Scientist: A tyrosine near the end of the target chain stands out, set among greasy side chains in an otherwise highly charged helical site. The protein is UPF0335 protein MexAM1_META1p2947 from Methylorubrum extorquens: MAASPAPAVDPSSVAADQLKSIIERIERLEEEKAGIAGDIKDVYAEAKANGFDVKVLRKIISLRKRDHDERQEEEAILELYLQALGMA

The starting design is an 81-residue minibinder: SFEEDLEEVEEGREELKEKRREAYLKAKAFGVENGLSKEEVKEAFKEIVEEANKGFDKLDDKKNEVYDAEEAREAKEEKNQ

Here is the predicted structure of the unmutated complex.
């Protein structure tokens, strides 16, 4: 090989291999998330080219998330109380 | 970076949601323990929503700043090409 690793550079334990695998999986998911963020940016750029105000569009998305989150939170609180009373 | 700055906004949003949930739970428990009417508990929830919405508005402003900064960076790169 053009370059060889130093002897015993990585522990050959199962825990070390598991850690490396977890790190690589997180890094791949972060790359996918960055790609999605870029895709969303491209959609806003297309909307802007078609005459939409992108700050308004972002505000609309934010407001729709708030309404959804509020309903989910109320349901989660109800579920917590039902569980405490042994009814869930 | 753009992705990191966006992530910071999303983390702030998740933190605010959790604080809102904690406030809801405390208001509900207080109402049950003290015999508050349904209307009194509902008014407390309204106040919690209003306060949380102030925080969400600030996060919306920050998100716009993140996108504005990215547009400026891209425009500068296009000029240099």

What kind of evidence is there?

Colleague: Every structure and outcome here is computed, and no binding has been measured. The binder lays two helices against the target, reaching from target K33 to that tyrosine, Y81. Substitutions always refer to the binder, and each mutant is built on and compared with the incumbent, the best design so far.

Scientist: What does R13Y+Y24L+V49H do?

Colleague: It ranks about the same, so the start remains the incumbent. Position 13 gives up a salt bridge to target D69 but also escapes the like charges of target K65 and R66. L24 keeps the packing on target E73 and I77, and H49 adds a hydrogen bond to target E74. Gains and losses may cancel.

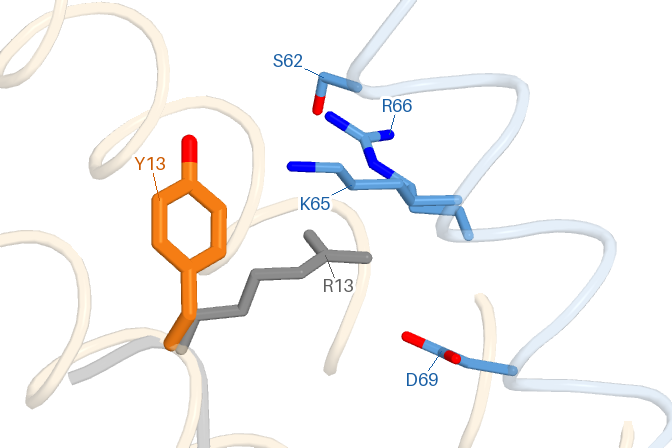
R13Y near target S62, K65, R66 and D69, with the old side chain gray, the new one orange and target residues blue. Dashes in these pictures mark polar contacts in a single prediction; a bond that most other predictions lack is treated as absent in the text.

Scientist: And L6F+K17Q+D60E?

Colleague: The calculation strongly disfavors it, and finds no reliable placement. Binder K17 pairs with target D69, which neutral glutamine cannot do ionically. Binder D60 engages target K59, S62 and R66, an arrangement a longer glutamate might upset. With F6 also adding bulk near target A37, the cause is unresolved.

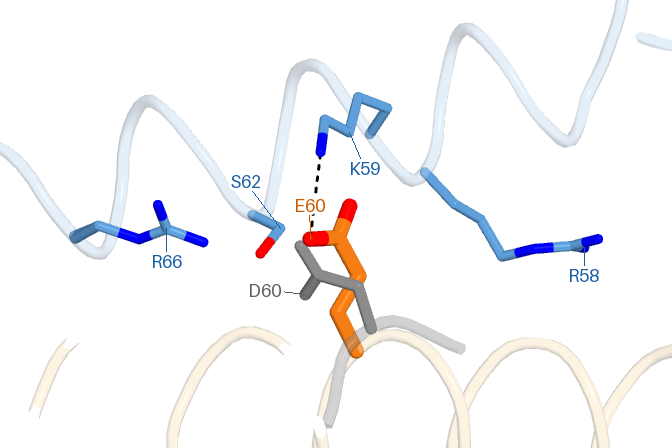
D60E with target R58, K59, S62 and R66.

Scientist: How does Y24L+K28V+A29E fare?

Colleague: Its rank is essentially unchanged, and it is not kept. L24 retains target I77 but leaves E73, V28 rests on target I77 and Y81, and position 29 loses its backbone hydrogen bond to Y81. Binder V32, L36 and K38 pick up nearby contacts, without net benefit.

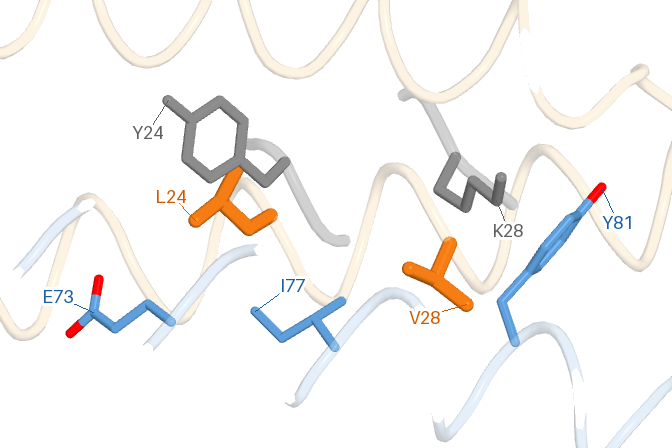
Y24L and K28V with target E73, I77 and Y81.

Scientist: What about R20E alone?

Colleague: It is predicted to bind more weakly. The arginine only grazes target D69 and E70, while the glutamate makes no lasting contact, and binder K28 slips off target Y81. An acid facing an acidic stretch is probably repelled.

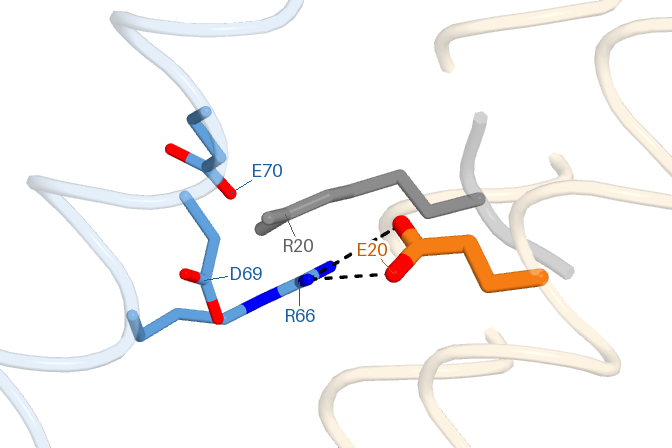
R20E near target R66, D69 and E70.

Scientist: And R20Y+L25W+N64Q?

Colleague: That ranks far worse, with no trustworthy complex. Together they remove the positive charge at 20, enlarge the leucine lying on target I77 and L80, and lengthen the asparagine that hydrogen-bonds to target R58. Any of these could be responsible.

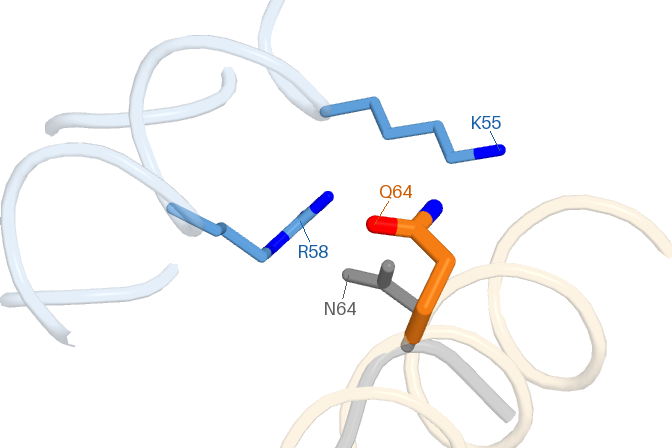
N64Q with target K55 and R58.

Scientist: What happens with L25F+F56L+E74D?

Colleague: The calculation disfavors it. L56 still meets target R66, and D74 still pairs with target K41. F25, however, loses the leucine's hold on target I77 and L80, and binder K63 leaves target R58. A poorly fitting ring at 25 is plausible, though not isolated.

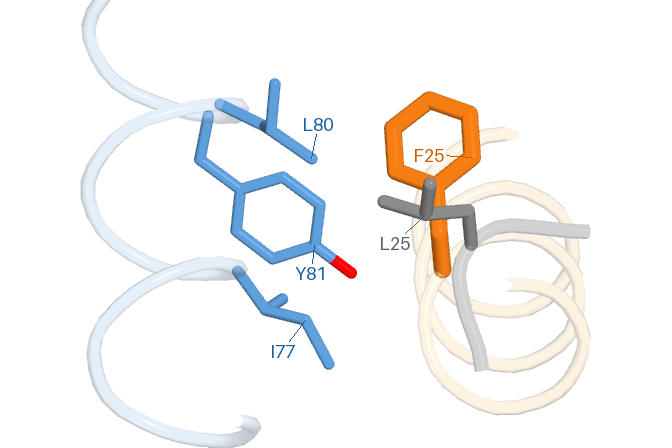
L25F near target I77, L80 and Y81.

Scientist: How about R21W+Y67F+E71V?

Colleague: Predicted binding is much weaker, and the docking is uncertain. In the incumbent, R21 lies on target E73, Y67 on target K41, Y44 and R58, and E71 pairs with target K48. The mutant strips two charges and a hydroxyl from polar surroundings, which may be too much.

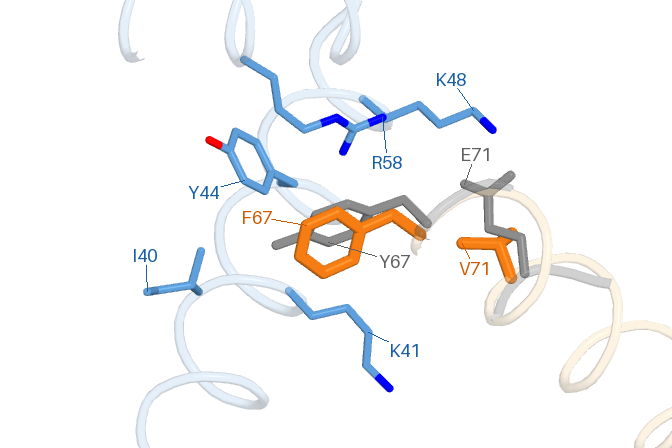
Y67F and E71V, laid onto the earlier design's pose, with target I40, K41, Y44, K48 and R58.

Scientist: What does Y24M do by itself?

Colleague: It ranks better and becomes the incumbent. Methionine keeps target E73 and I77 and also reaches target E74. Binder R20, K28 and V32 gain packing on target E70, I77 and Y81, respectively. A flexible, unbranched chain seems to let the helices settle together, whereas neither mutant with leucine here improves.

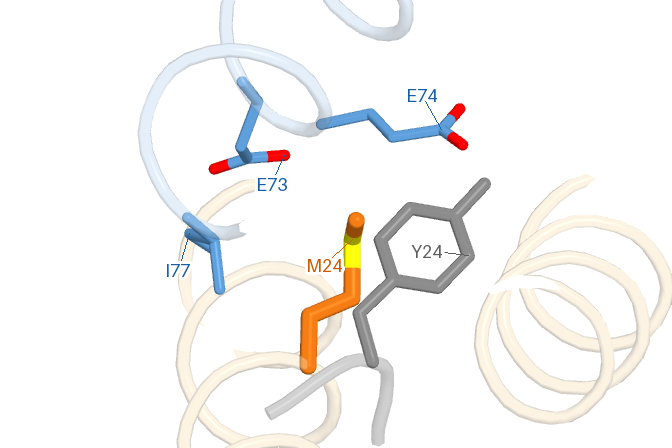
Y24M with target E73, E74 and I77.

Scientist: And F2A?

Colleague: This one is heavily disfavored by the calculation, leaving no dependable binding mode. The phenylalanine lies against target K41, and a ring can cover the greasy stem of a lysine as alanine cannot. Since nothing else changes, F2 looks like an anchor.

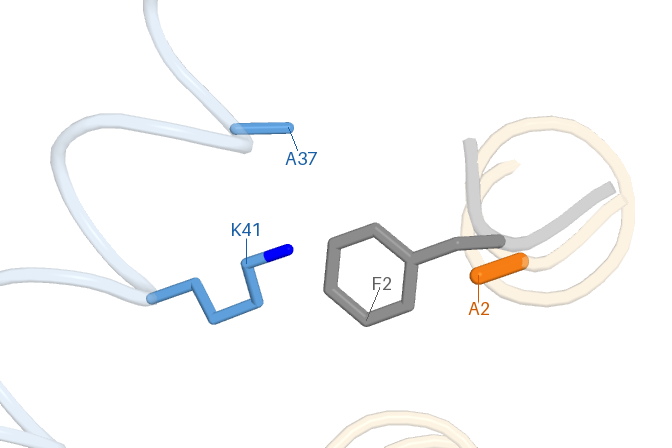
F2A, laid onto the earlier design's pose, with target A37 and K41.

Scientist: What comes of R13E+N53Q+D68W?

Colleague: It ranks much worse and cannot be placed with confidence. E13 puts an acid where arginine pairs with target D69, and W68 removes the acid that pairs with target K55. Binder N53 only brushes target R66, so I suspect the charge changes more.

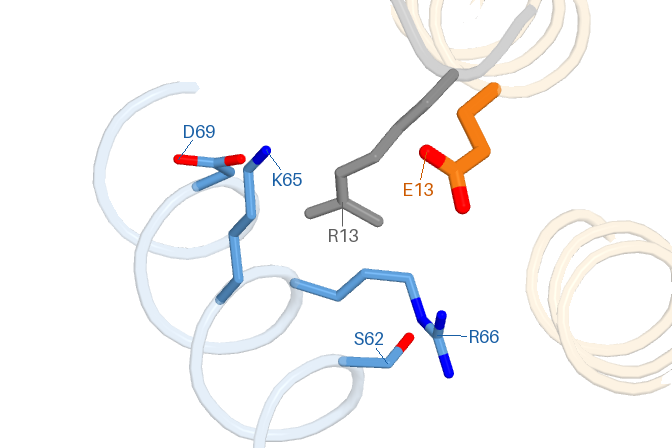
R13E with target S62, K65, R66 and D69.

Scientist: And L25A+V49F+E70W?

Colleague: Weaker binding is predicted. A25 no longer reaches target I77, W70 forfeits the salt bridge to target K41, and binder R13 loses its pairing with target D69. F49 touches target E70 as valine does, so its own effect is unclear.

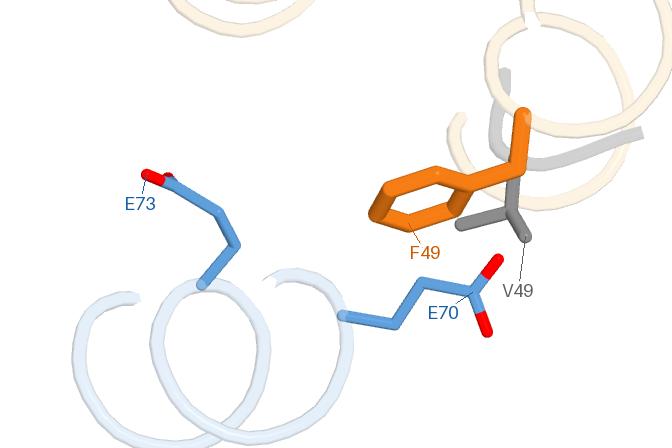
V49F with target E70 and E73.

Scientist: Where does K38R+F56M+E70N land?

Colleague: It ranks far worse. R38 only skims target L78 and Y81, where the lysine has packing and a backbone hydrogen bond. M56 loosens from target R66, and N70 drops the salt bridge to target K41. Binder F2 and residue 3 also lose their packing, suggesting that both ends of the interface suffer.

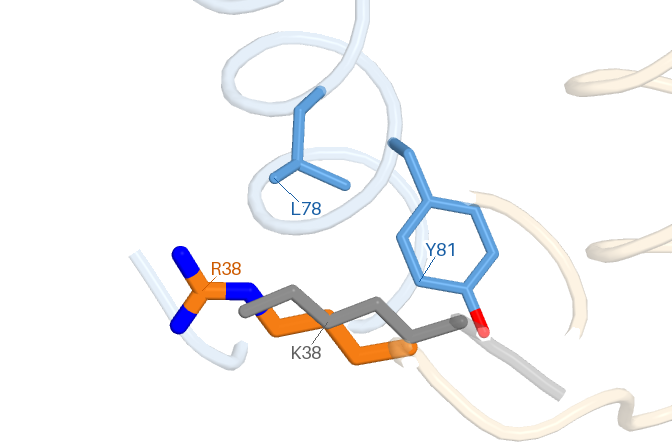
K38R with target L78 and Y81.

Scientist: What about R20N+L36I+V41I?

Colleague: It is disfavored by the calculation. N20 loses the arginine's packing on target E70 and salt bridge to target E73. Both isoleucines lose contact with target Y81, including the backbone hydrogen bond from loop position 36. Even conservative swaps may disturb the fit around that ring.

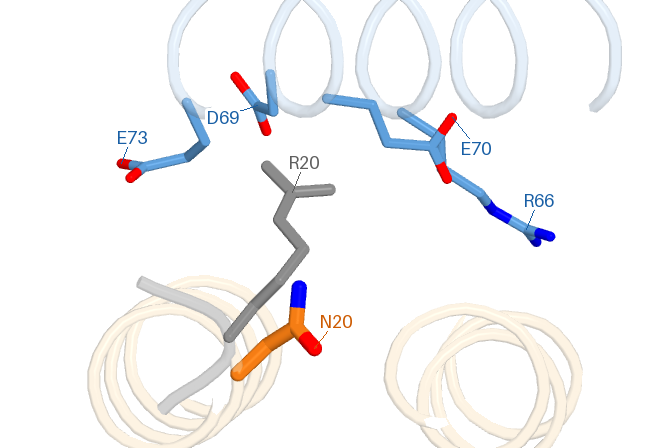
R20N near target R66, D69, E70 and E73.

Scientist: And R20A+R21H+N64I?

Colleague: The model predicts far weaker binding and settles on no convincing arrangement. Both arginines facing target E73 are gone, and isoleucine's side chain cannot hydrogen-bond to target R58. That fits a need for polar partners in both places, without separating them.

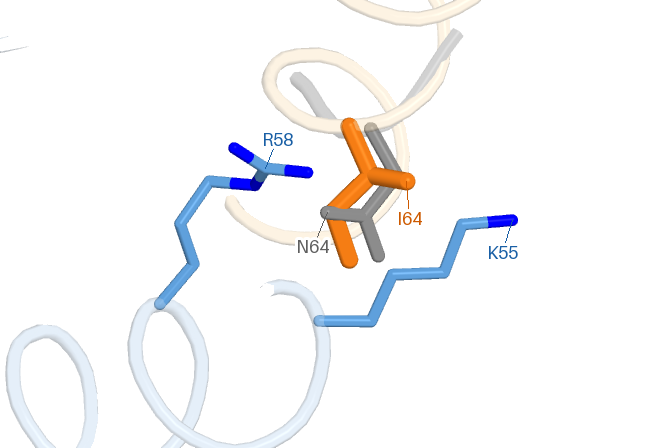
N64I, laid onto the earlier design's pose, with target K55 and R58.

Scientist: How does K38E+N53W+F56Y compare?

Colleague: It ranks worse. W53 gains packing on target L63 and R66, and Y56 stays on R66. But E38 lets go of target L78 and Y81, and binder L36 loses its hydrogen bond to Y81. The added aromatic contact apparently does not repay the losses near the loop.

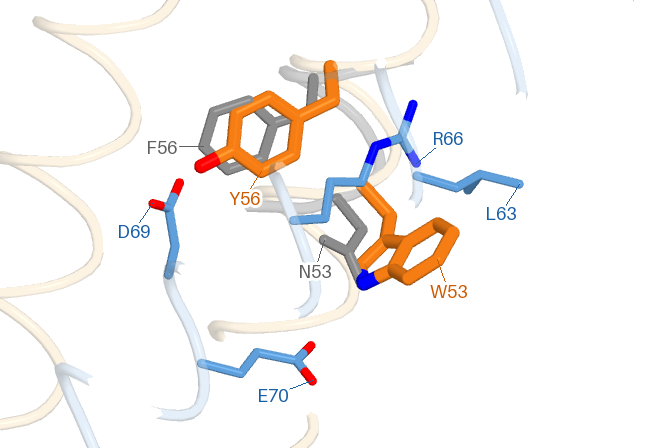
N53W and F56Y with target L63, R66, D69 and E70.

Scientist: What does E3L+K28A+V49F give?

Colleague: The calculation favors it, so these substitutions join M24 in the incumbent. L3 offers target A34 a nonpolar partner, and F49 spans target E70 and E74. A28 largely withdraws from target I77, L80 and Y81, while binder V32 gains target L85. This comes despite binder R13 losing its bridge to target D69. F49 also appears in a disfavored mutant, so credit belongs to the combination.

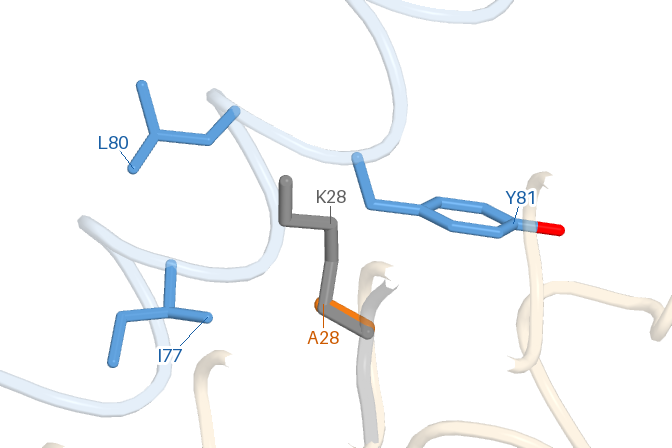
K28A with target I77, L80 and Y81.

Scientist: And M24W+V32I+K42Q?

Colleague: It is predicted to bind more weakly. W24 hydrogen-bonds to the backbone of target E73 but loses target E74. I32 trades target L85 for L80, and Q42 leaves target L78. Binder V41 and F45 lose packing too, so the extra bulk may wedge this region apart.

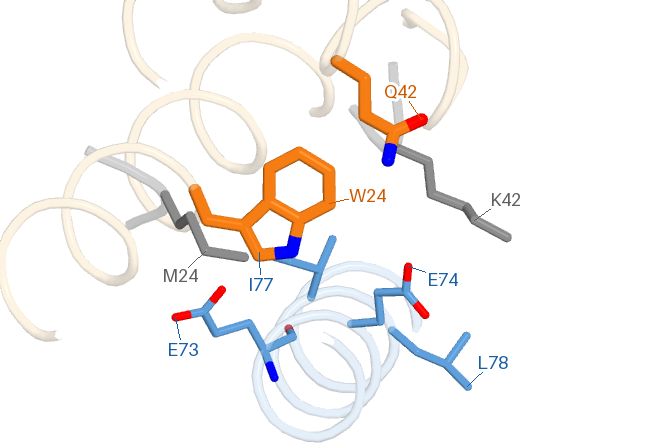
M24W and K42Q with target E73, E74, I77 and L78.

Scientist: What about F45M+F49N+Y67D?

Colleague: That ranks much worse. M45 preserves the contacts with target E74, I77 and L78, but N49 loses target E74. D67 forms a salt bridge with target R58 while abandoning target K41 and Y44. A new charge pair seems a poor exchange for broad aromatic packing.

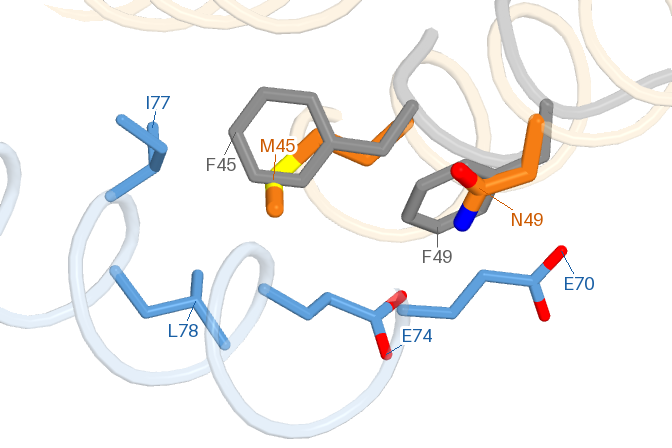
F45M and F49N with target E70, E74, I77 and L78.

Scientist: And K17A+N64D+K76A?

Colleague: Tighter binding is predicted, and it becomes the incumbent. D64 keeps its packing on target K55 and turns the hydrogen bond with target R58 into a salt bridge. A17 gives up its pairing with target D69, and position 76 makes no stable contact either way. An asparagine-sized acid in a basic patch is the likeliest explanation, though it is not tested alone.

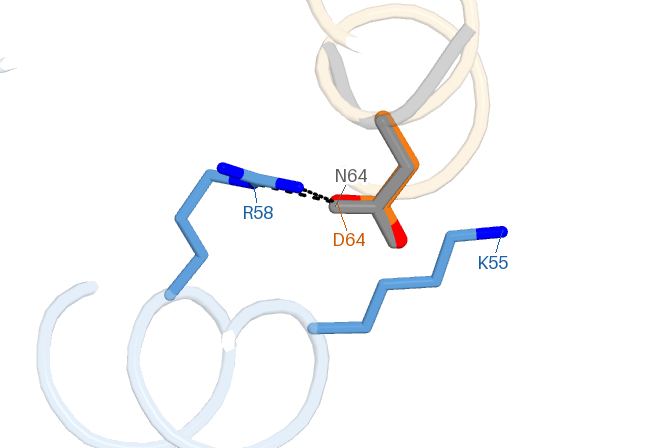
N64D with target K55 and R58.

Scientist: Which design is best overall?

Colleague: That one, carrying E3L+K17A+Y24M+K28A+V49F+N64D+K76A. It ranks far better than the start, with a confidently predicted interface: SFLEDLEEVEEGREELAEKRREAMLKAAAFGVENGLSKEEVKEAFKEIFEEANKGFDKLDDKKDEVYDAEEAREAAEEKNQ

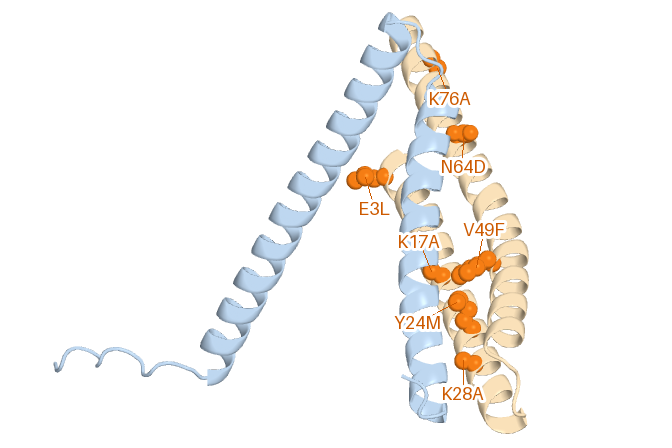
The final complex, with the target pale blue, the binder pale orange and side chains that differ from the start as orange spheres.

Scientist: So what does this target want from a binder?

Colleague: The predictions favor nonpolar packing at both ends, with matched charges between. At one end, binder F2 covers target K41, with L3 on target A34. At the other, binder M24, L25, V32, V41 and F45 cover the patch around target I77, L78, Y81 and L85, supported by backbone hydrogen bonds from binder L36 and K38 to Y81. Binder F49 and Y67 add broad aromatic contacts.

The target's basic stretch, from K41 to R66, is best met by acids: binder D57, D60, D64, D68, E70, E71 and E74. Its acidic stretch around E73 suits binder arginines at 20 and 21, while the salt bridges to target D69 appear dispensable.

The clearest things to avoid are alanine at binder position 2 and glutamate at 20, each tested alone. More tentatively, the predictions argue against large rings at 24 and 25, replacing binder K38 or Y67, and removing the acids that face the target's lysines.